# Side-chain swaps in a minibinder against phosphoglycerate mutase

The target is the 2,3-diphosphoglycerate-dependent phosphoglycerate mutase from Alphaproteobacteria.

Target sequence: MDIVIARHAETVFNAAARMQGHLGHTPLTRAGIAQAEAMGAAIGASGVAEGRDLWVSPSGRTQQTAAIVSEHIGRSFFDWQHDKRLLEIDVGAWEGRNYAEIIAEIGPIVDQGRRLFSVQPPQGEWFPAIAARLSEWLAELDPSRPVLAISHGITARVLRGLLVGGEDWHGVAIAPDGPQGTVFHVKDGAETVLHLGSGVHGVKAA

Starting binder sequence: RRRRPPRNEEVVEGVNYDEYDILEFTDEDGDERVALIRDNEETSEMRVFRKLGGDTLEEVKKYVYDLDDLRNLL

Modelled complex:
Amino acid sequence: MDIVIARHAETVFNAAARMQGHLGHTPLTRAGIAQAEAMGAAIGASGVAEGRDLWVSPSGRTQQTAAIVSEHIGRSFFDWQHDKRLLEIDVGAWEGRNYAEIIAEIGPIVDQGRRLFSVQPPQGEWFPAIAARLSEWLAELDPSRPVLAISHGITARVLRGLLVGGEDWHGVAIAPDGPQGTVFHVKDGAETVLHLGSGVHGVKAA
Amino acid sequence: RRRRPPRNEEVVEGVNYDEYDILEFTDEDGDERVALIRDNEETSEMRVFRKLGGDTLEEVKKYVYDLDDLRNLL
């Protein structure tokens, strides 16, 4: 399997520490647009996008990222295949909420050393379900065809874990985190960093 | 998330409220609570108080967390 994996660039919800999950459109910040430009430039300069099947999560933020990347790599935005199995973890009842509100109500919900949920979102998804839907997507790919996929933070870590292994988290191998805007390249069970992202730029909540 | 000036009857001694975001909520036992949240470059501090009536707030929990961990999660 040869796959380039990126997560969407910074959104207004990232910067405000608010949960996105399955929210359809949480747009990129000015810094997020710059991140997507840098991601596109790095992918374009490397030449790795040539001949790849293009896959993207159907969320607005992943589509905005793909649109910007497309212009850098000389591929049509309309060539991207959308697949809901690439969506972010469903955060259920936490959708749209500020992390601090949830922490104030029920205490810590994230393992800070790992940057992973330590509490399953009520009415939401857990890690085995994410691994299952990604395994189904991978099984439908032609293994002889190289891929470029744009997805989300948690989902991309589970995908990388399926491909190269990682630390066990609730029965699922989870790859190490990377800053927002990072692009990974996985080939023959080995991973390299194609582009190191700049991370999230914080803003005060309105 | 809201900022508001402190009420005369709900003063936490030594706290400059201009430095905090203030959340009010009702806990699982039906008690009213206030959370004071202050962000710095590396961490956030949350102090959670229970309203006891009159001018009295009792601190019941304190959390310190890395805001970047939360912002980068999703």
């Amino acid at each position: 399997m040869d796959i380039v994996i990126a997560r969407h660039a910074e959104t207004v919800f990232n910067a405000a520490a608010r949960m996105q999950g399955h929210l359809g459109h949480t747009p990129l910040t000015r810094a997020g647009i710059a991140q997507a430009e840098a991601m596109g430039a790095a992918i374009g300069a490397s030449g790795v996008a040539e001949g790849r099947d293009l896959w993207v999560s159907p969320s607005g933020r992943t589509q905005q990222t793909a649109a910007i990347v497309s212009e850098h790599i000389g591929r049509s935005f309309f060539d991207w295949q959308h697949d809901k199995r690439l969506l972010e973890i469903d955060v259920g009842a936490w959708e749209g909420r500020n992390y601090a509100e949830i922490i104030a109500e029920i205490g810590p919900i994230v393992d800070q050393g790992r940057r992973l949920f330590s509490v399953q979102p009520p009415q939401g998804e857990w890690f085995p379900a994410i691994a299952a839907r990604l395994s189904e997507w991978l099984a439908e790919l032609d293994p002889s065809r190289p891929v470029l996929a744009i997805s989300h933070g948690i989902t991309a870590r589970v995908l990388r874990g399926l491909l190269v292994g990682g630390e066990d988290w609730h029965g699922v191998a989870i790859a190490p985190d990377g800053p927002q805007g990072t692009v990974f390249h996985v080939k023959d069970g080995a991973e390299t960093v194609l582009h190191l992202g700049s991370g999230v730029h914080g803003v005060k909540a309105a | 998330r809201r900022r508001r000036p402190p009420r005369n009857e709900e003063v936490v001694e030594g706290v400059n409220y201009d430095e905090y975001d203030i959340l009010e909520f009702t806990d699982e036992d039906g008690d009213e609570r206030v959370a004071l949240i202050r962000d710095n470059e590396e961490t956030s501090e949350m102090r959670v108080f229970r309203k006891l009536g009159g001018d009295t707030l009792e601190e019941v929990k304190k959390y310190v967390y890395d805001l970047d961990d939360l912002r980068n999660l999703l």

All structures here are predicted, and every binding outcome is inferred from them rather than measured.

## The strand face and the C-terminal segment

The first mutant, Leu23Tyr in the binder's second strand, is predicted to bind more tightly than the starting design. Leucine rests against target Glu101, whereas tyrosine lies against both Glu101 and Glu105 and hydrogen-bonds to Arg97 and Glu105. A ring tipped with a hydroxyl probably suits this charged patch better than a plain hydrocarbon. Binder Ile37 and Val48 also gain contacts, and the backbone of binder Leu74 trades target His8 for Asn14. This mutant becomes the parent sequence, the best design so far, on which further swaps are made and judged.

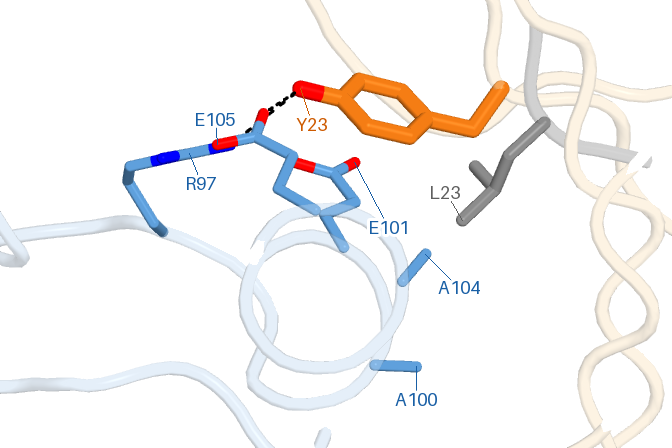
Leu23Tyr is shown near target Arg97, Glu101 and Glu105, with the old side chain gray, the new one orange and target residues blue. These views use one predicted model apiece and draw its polar contacts as dashes; only those that persist from model to model count as bonds in the text.

Leu73Ala, in the binder's C-terminal helix, is predicted to bind much more weakly than the parent sequence. Leucine nestles among target Tyr99, Arg115, Leu116, Phe117 and Ile154; with alanine, the binder cannot be placed reliably. A methyl group is probably too small to fill this largely hydrophobic pocket.

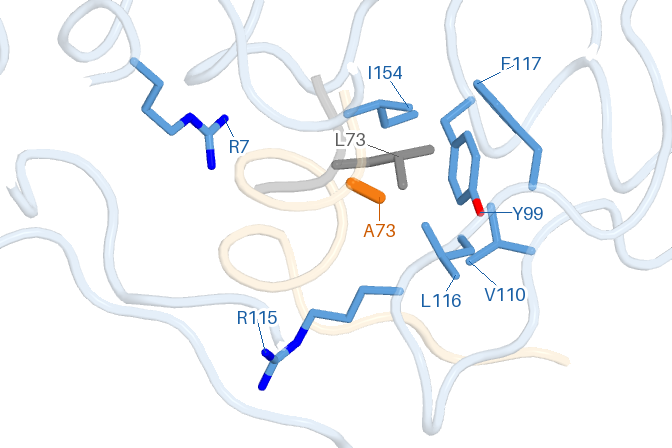
Leu73Ala is shown among target Tyr99, Arg115, Leu116, Phe117 and Ile154.

Tyr23Arg with Leu70Glu gives a mutant expected to bind far more weakly. Binder Tyr23 had bonded to target Arg97 and Glu105, while Leu70, in the helix, had covered target Tyr99, Ile103 and Val110. No dependable complex emerges. Repulsion from Arg97 and a carboxylate on a nonpolar surface are both plausible causes, but their effects cannot be separated.

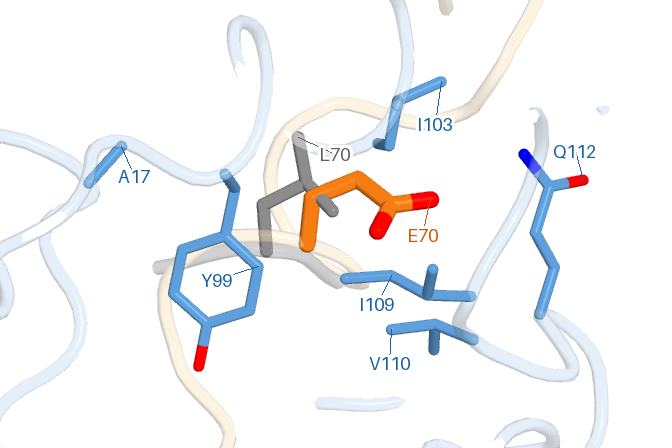
Leu70Glu appears beside target Tyr99, Ile103 and Val110.

At the binder's C-terminus, Leu74Arg is predicted to bind much more weakly. Leucine contacts target Met19, Glu88 and Phe117, and its backbone bonds to Asn14 and Gln20. The mutant has no trustworthy binding mode despite the acidic Glu88 at this site, perhaps because arginine is too long or its charge too hard to bury.

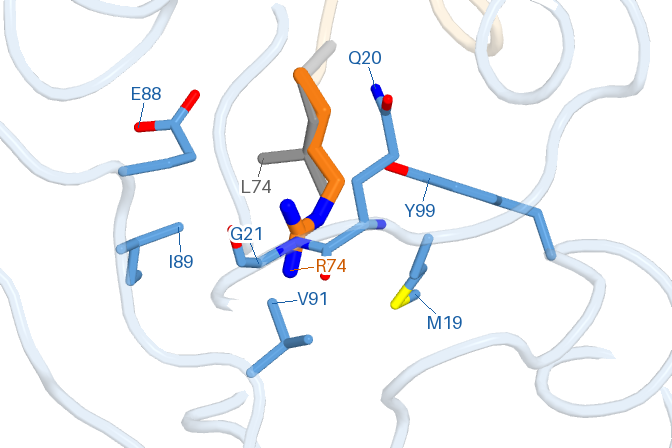
Leu74Arg is drawn with target Met19, Gln20, Glu88 and Tyr99.

The mutant carrying Ile37Met and Tyr63Met is computed to bind far more weakly. In the parent sequence, Ile37 on the third strand meets target Ala100, and Tyr63 on the fifth lies over target Ile103, Gly107 and Pro108. With both replaced, the binder's position becomes uncertain. Flexible methionines may substitute poorly for these stiffer shapes, though neither swap can be blamed individually.

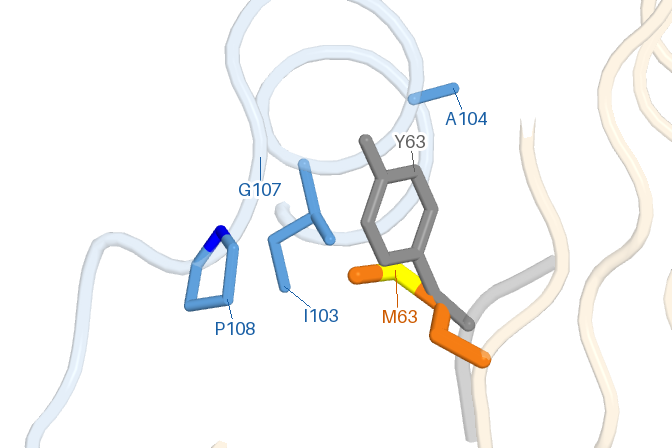
Tyr63Met is shown next to target Ile103, Ala104, Gly107 and Pro108.

Combining Arg1Gly and Met46Ile yields a mutant predicted to bind more tightly. On the fourth strand, isoleucine keeps methionine's contacts with target Ala100 and Ile103 and adds Ala104, so a compact, branched side chain may fit this helix face well. Binder residue 1 only grazes the target before and after, but binder Arg3 gains a salt bridge to target Glu101. Either swap could be responsible, and both enter the parent sequence.

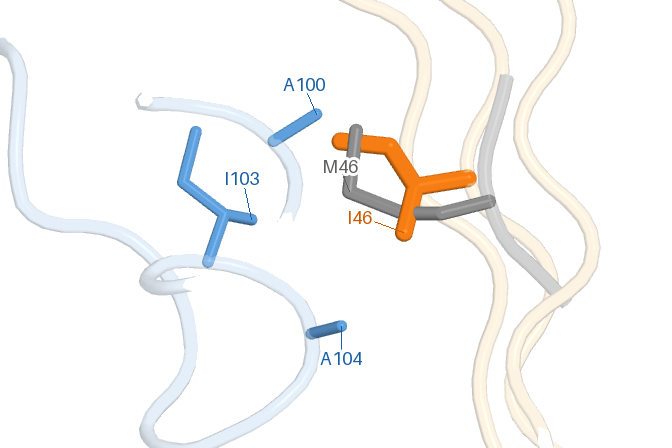
Met46Ile appears with target Ala100, Ile103 and Ala104.

## The helix, its tail and the loops

With Asp55Gly and Leu74Gln, the binder is predicted to bind more tightly. Its loop residue 55 has no lasting target contact in either form. Gln74 retains leucine's packing against target Met19 and Phe117, though not Glu88, and adds hydrogen bonds to Tyr99 and the backbone of Gln20 and Gly21. Its own backbone bonds to target Arg7 and Asn14. A neutral amide seems to satisfy polar groups that leucine's side chain cannot, although this swap is not tested alone. Both swaps are carried forward.

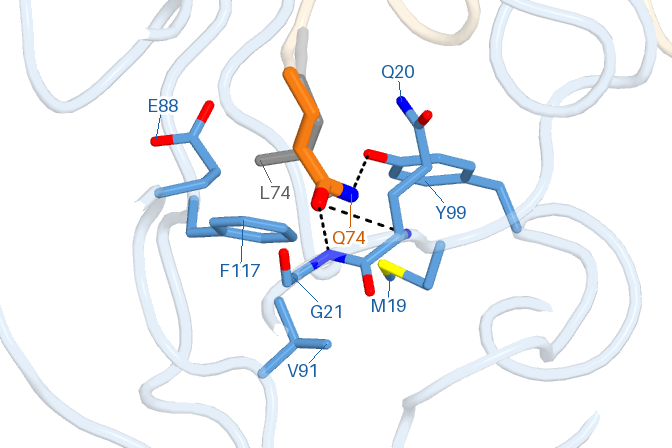
Leu74Gln is shown among target Met19, Gln20, Gly21, Tyr99 and Phe117.

Glu28Gln with Leu67Phe leaves predicted binding about the same. Binder loop residue 28 makes no stable contact either way. In the helix, Leu67 only skims target Val203, while phenylalanine settles against Ala17. Binder Arg71, however, loses its bond to the backbone of target Ala15, which may offset the gain. Neither swap is kept.

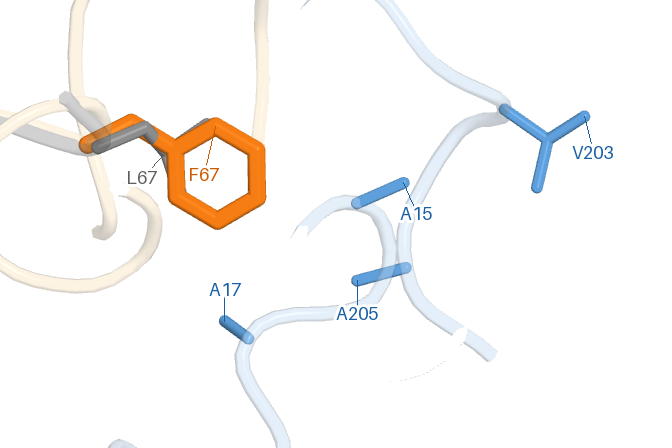
Leu67Phe is drawn near target Ala15, Ala17 and Val203.

The Ser44Tyr and Asn72Phe mutant is expected to bind about as tightly as the parent sequence. Binder residue 44, on the fourth strand, goes from brushing target Ala100 to resting on Ala17. In the helix, Phe72 gives up asparagine's bond to the backbone of target Val200 and adds packing with Arg115 and Gly199. Nearby binder residues both gain and lose hydrogen bonds, suggesting an even exchange, and the pair is set aside.

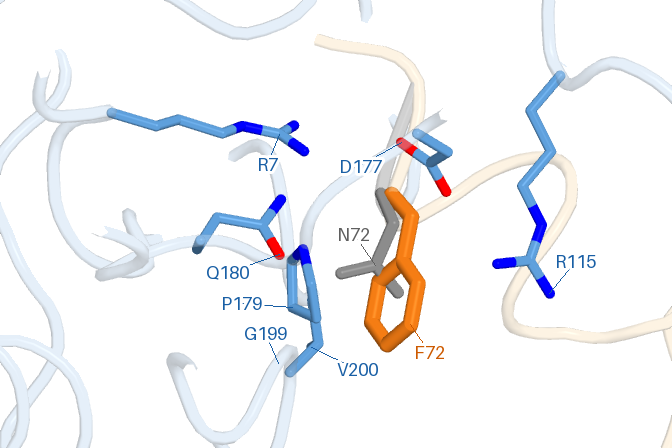
Asn72Phe appears among target Arg7, Arg115, Gly199 and Val200.

Asn72Tyr makes no appreciable difference to predicted binding. Tyrosine preserves the bonds to target Arg7 and Val200, adds one to Glu10, and lies against Glu10, Asn14 and Gln180. Binder residues 71 and 72 both stop packing against target Val200. Position 72 apparently has room for a ring without benefiting from one, and asparagine stays.

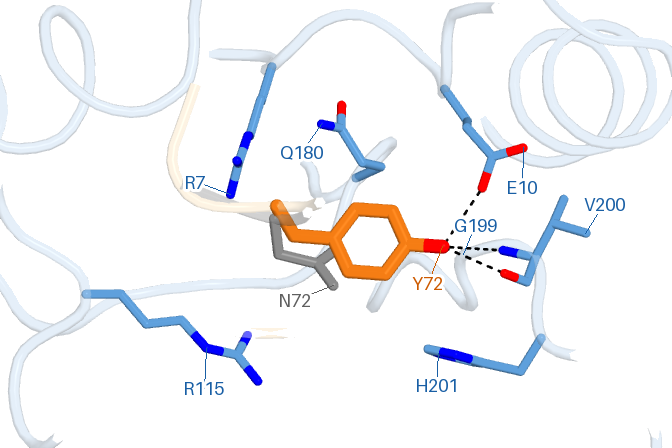
Asn72Tyr is shown with target Arg7, Glu10, Gln180 and Val200.

Asp68Thr and Leu73Phe, both in the helix, give a mutant predicted to bind more weakly. Binder residue 68 remains peripheral. Phe73 keeps target Val110 and Arg115 and gains Tyr99, but loses Leu116, Phe117 and Ile154, while binder Gln74 loses target Met19. The rigid ring may fail to seat where leucine does, though removing the charge of Asp68 near target Arg115 could also contribute.

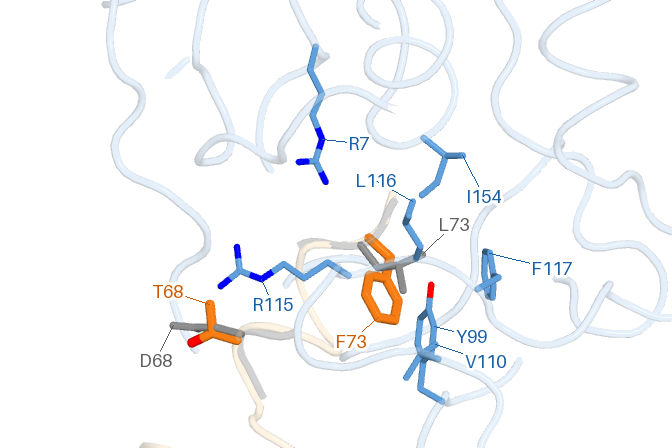
Leu73Phe and Asp68Thr are drawn with target Tyr99, Arg115, Phe117 and Ile154.

## Outer loops, strands and the helix pocket

Predicted binding is essentially unchanged by Asn40Thr. Asparagine in this binder loop only brushes target Val203, and threonine has no persistent partner, so there seems to be little to lose. The swap is not retained.

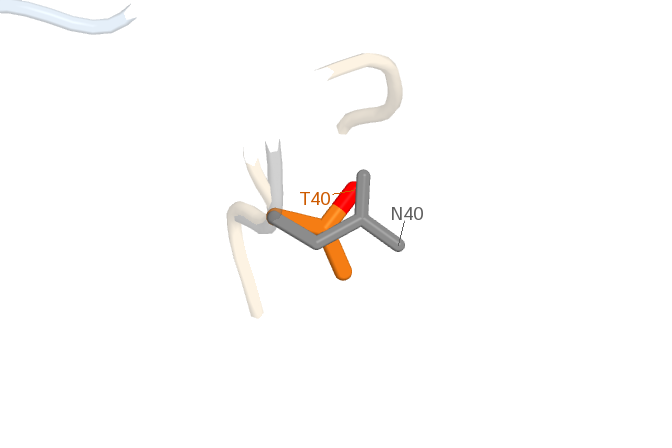
Asn40Thr is shown with no target residue close enough to draw.

The mutant with Ile46Tyr and Tyr65Thr is modelled as binding more weakly. Tyr46 meets the same target residues as isoleucine: Ala100, Ile103 and Ala104. On the fifth strand, Thr65 keeps target Ile103 but no longer reaches Gln112, and binder Asp66 and Asp69 lose that partner too. Losing hold of Gln112 is a plausible cause, although the extra bulk at position 46 cannot be excluded.

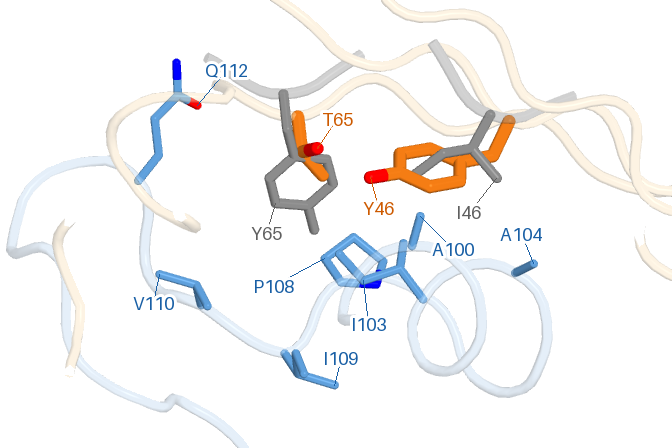
Ile46Tyr and Tyr65Thr appear beside target Ala100, Ile103, Ala104 and Gln112.

Ile46Leu together with Tyr63Asn is predicted to bind much more weakly. Leu46 keeps target Ile103 and Ala104 but loses Ala100, and Asn63 holds none of tyrosine's contacts with Ile103, Gly107 and Pro108. Binder Arg3 loses its salt bridge to target Glu101, and binder Tyr23 its bond to target Arg97. New backbone bonds from binder Gly1 apparently do not compensate. Both mutants lacking Tyr63 fare very poorly, which suggests that its ring matters, although each carries a second swap.

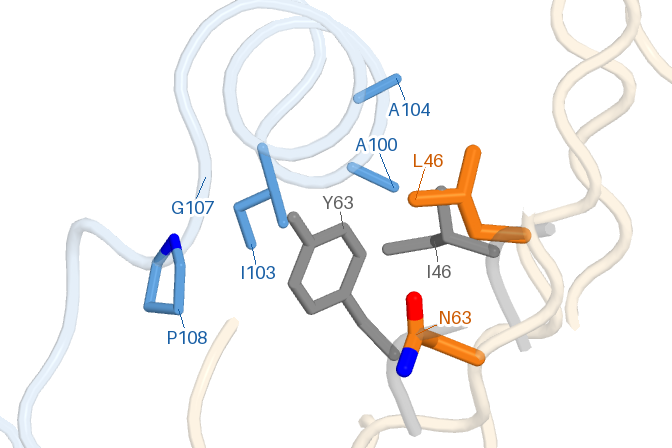
Ile46Leu and Tyr63Asn are shown with target Ala100, Ile103, Gly107 and Pro108.

Glu19Leu is expected to bind much like the parent sequence. Neither side chain in this binder loop engages the target consistently, so the added hydrophobic surface presumably finds no partner. Glutamate stays.

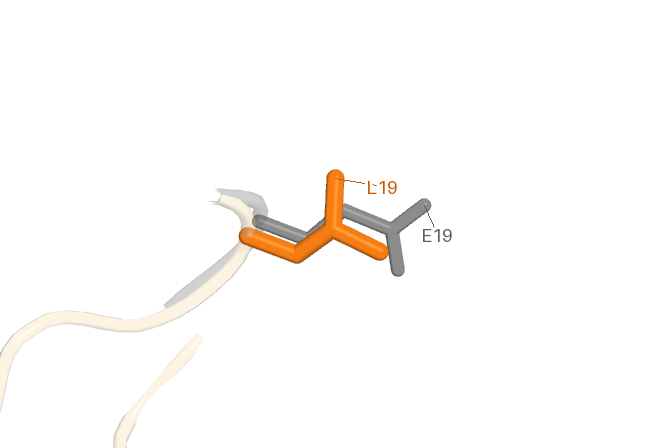
Glu19Leu is drawn without target residues, as none is nearby.

For Asn16Asp, predicted binding is about the same. This binder loop position has no sustained target contact with or without the negative charge, and the swap is not adopted.

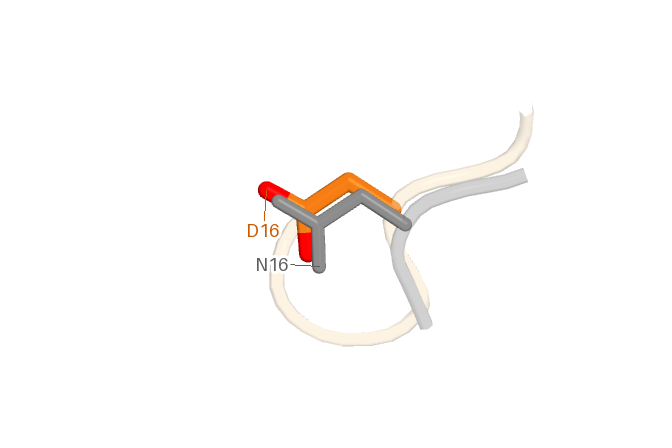
Asn16Asp appears with no target residue in drawing range.

Glu28Gln on its own has no evident effect on computed binding. As when it accompanies Leu67Phe, neither the acid nor the amide holds a contact with the target, and the parent sequence stands.

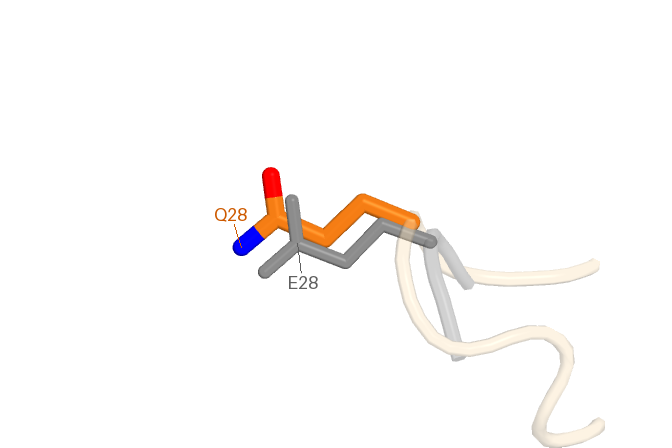
Glu28Gln is shown with no target residue near enough to include.

Leu73Arg is predicted to bind more weakly. Arginine keeps target Val110 and Arg115, gains Tyr99, and bonds to the backbone of Arg115 and, through its own backbone, to that of Ile154. Like phenylalanine, however, it loses leucine's packing against Leu116, Phe117 and Ile154. The hydrogen bonds seem not to repay that loss, and leucine is retained.

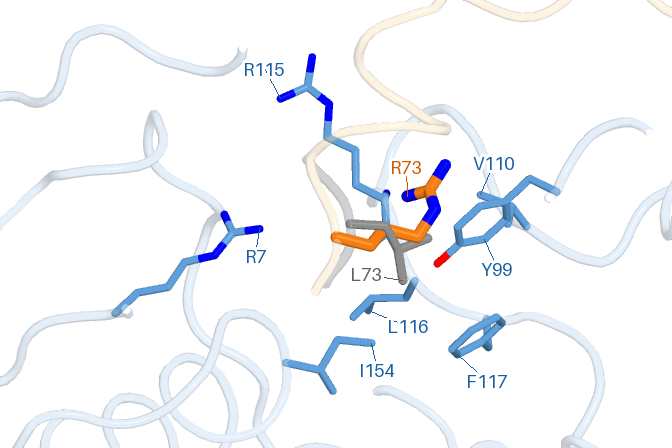
Leu73Arg is drawn among target Tyr99, Arg115, Leu116, Phe117 and Ile154.

## The whole interface

The best design carries Arg1Gly, Leu23Tyr, Met46Ile, Asp55Gly and Leu74Gln. It is predicted to bind far more tightly than the starting binder, and its interface is modelled with confidence.

Final binder sequence: GRRRPPRNEEVVEGVNYDEYDIYEFTDEDGDERVALIRDNEETSEIRVFRKLGGGTLEEVKKYVYDLDDLRNLQ

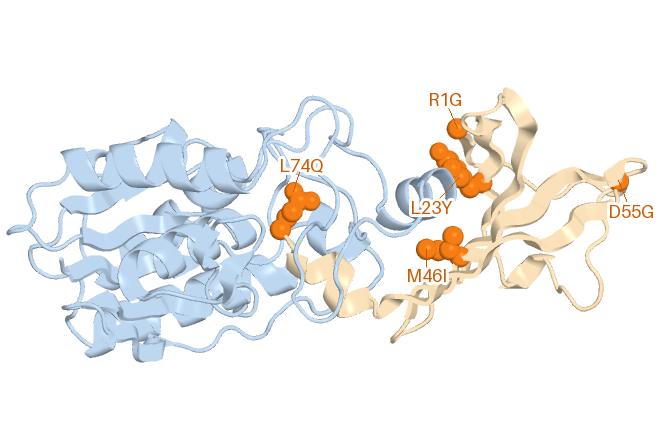
The final complex is shown with the target pale blue, the binder pale orange and the side chains that differ from the start as orange spheres.

The predictions favor a binder that holds two neighboring regions of this target. In the first, the binder's C-terminal segment places Leu70 against target Tyr99 and Val110, and Leu73 against target Leu116, Phe117 and Ile154. Position 73 appears to need a medium-sized aliphatic side chain. At position 74, the favored design has a neutral glutamine that both packs and hydrogen-bonds, while position 72 accepts an amide or an aromatic ring.

In the second, the binder's strands cover the target helix from Tyr99 to Glu105 and the loop after it. Here the predictions favor tyrosine at binder position 23 for the charged patch. Paired swaps also point, less firmly, to isoleucine at 46 over target Ala100 and Ala104, and to tyrosines at 63 and 65 reaching target Pro108 and Gln112, respectively.

The predictions argue against small, aromatic or positively charged residues at binder position 73, arginine at 74 and, more tentatively, arginine at 23, glutamate at 70 or removal of the rings at 63 and 65. The swaps tried at loop positions 16, 19, 28 and 40 change little, and extra contacts are no assurance of tighter predicted binding when they displace existing packing.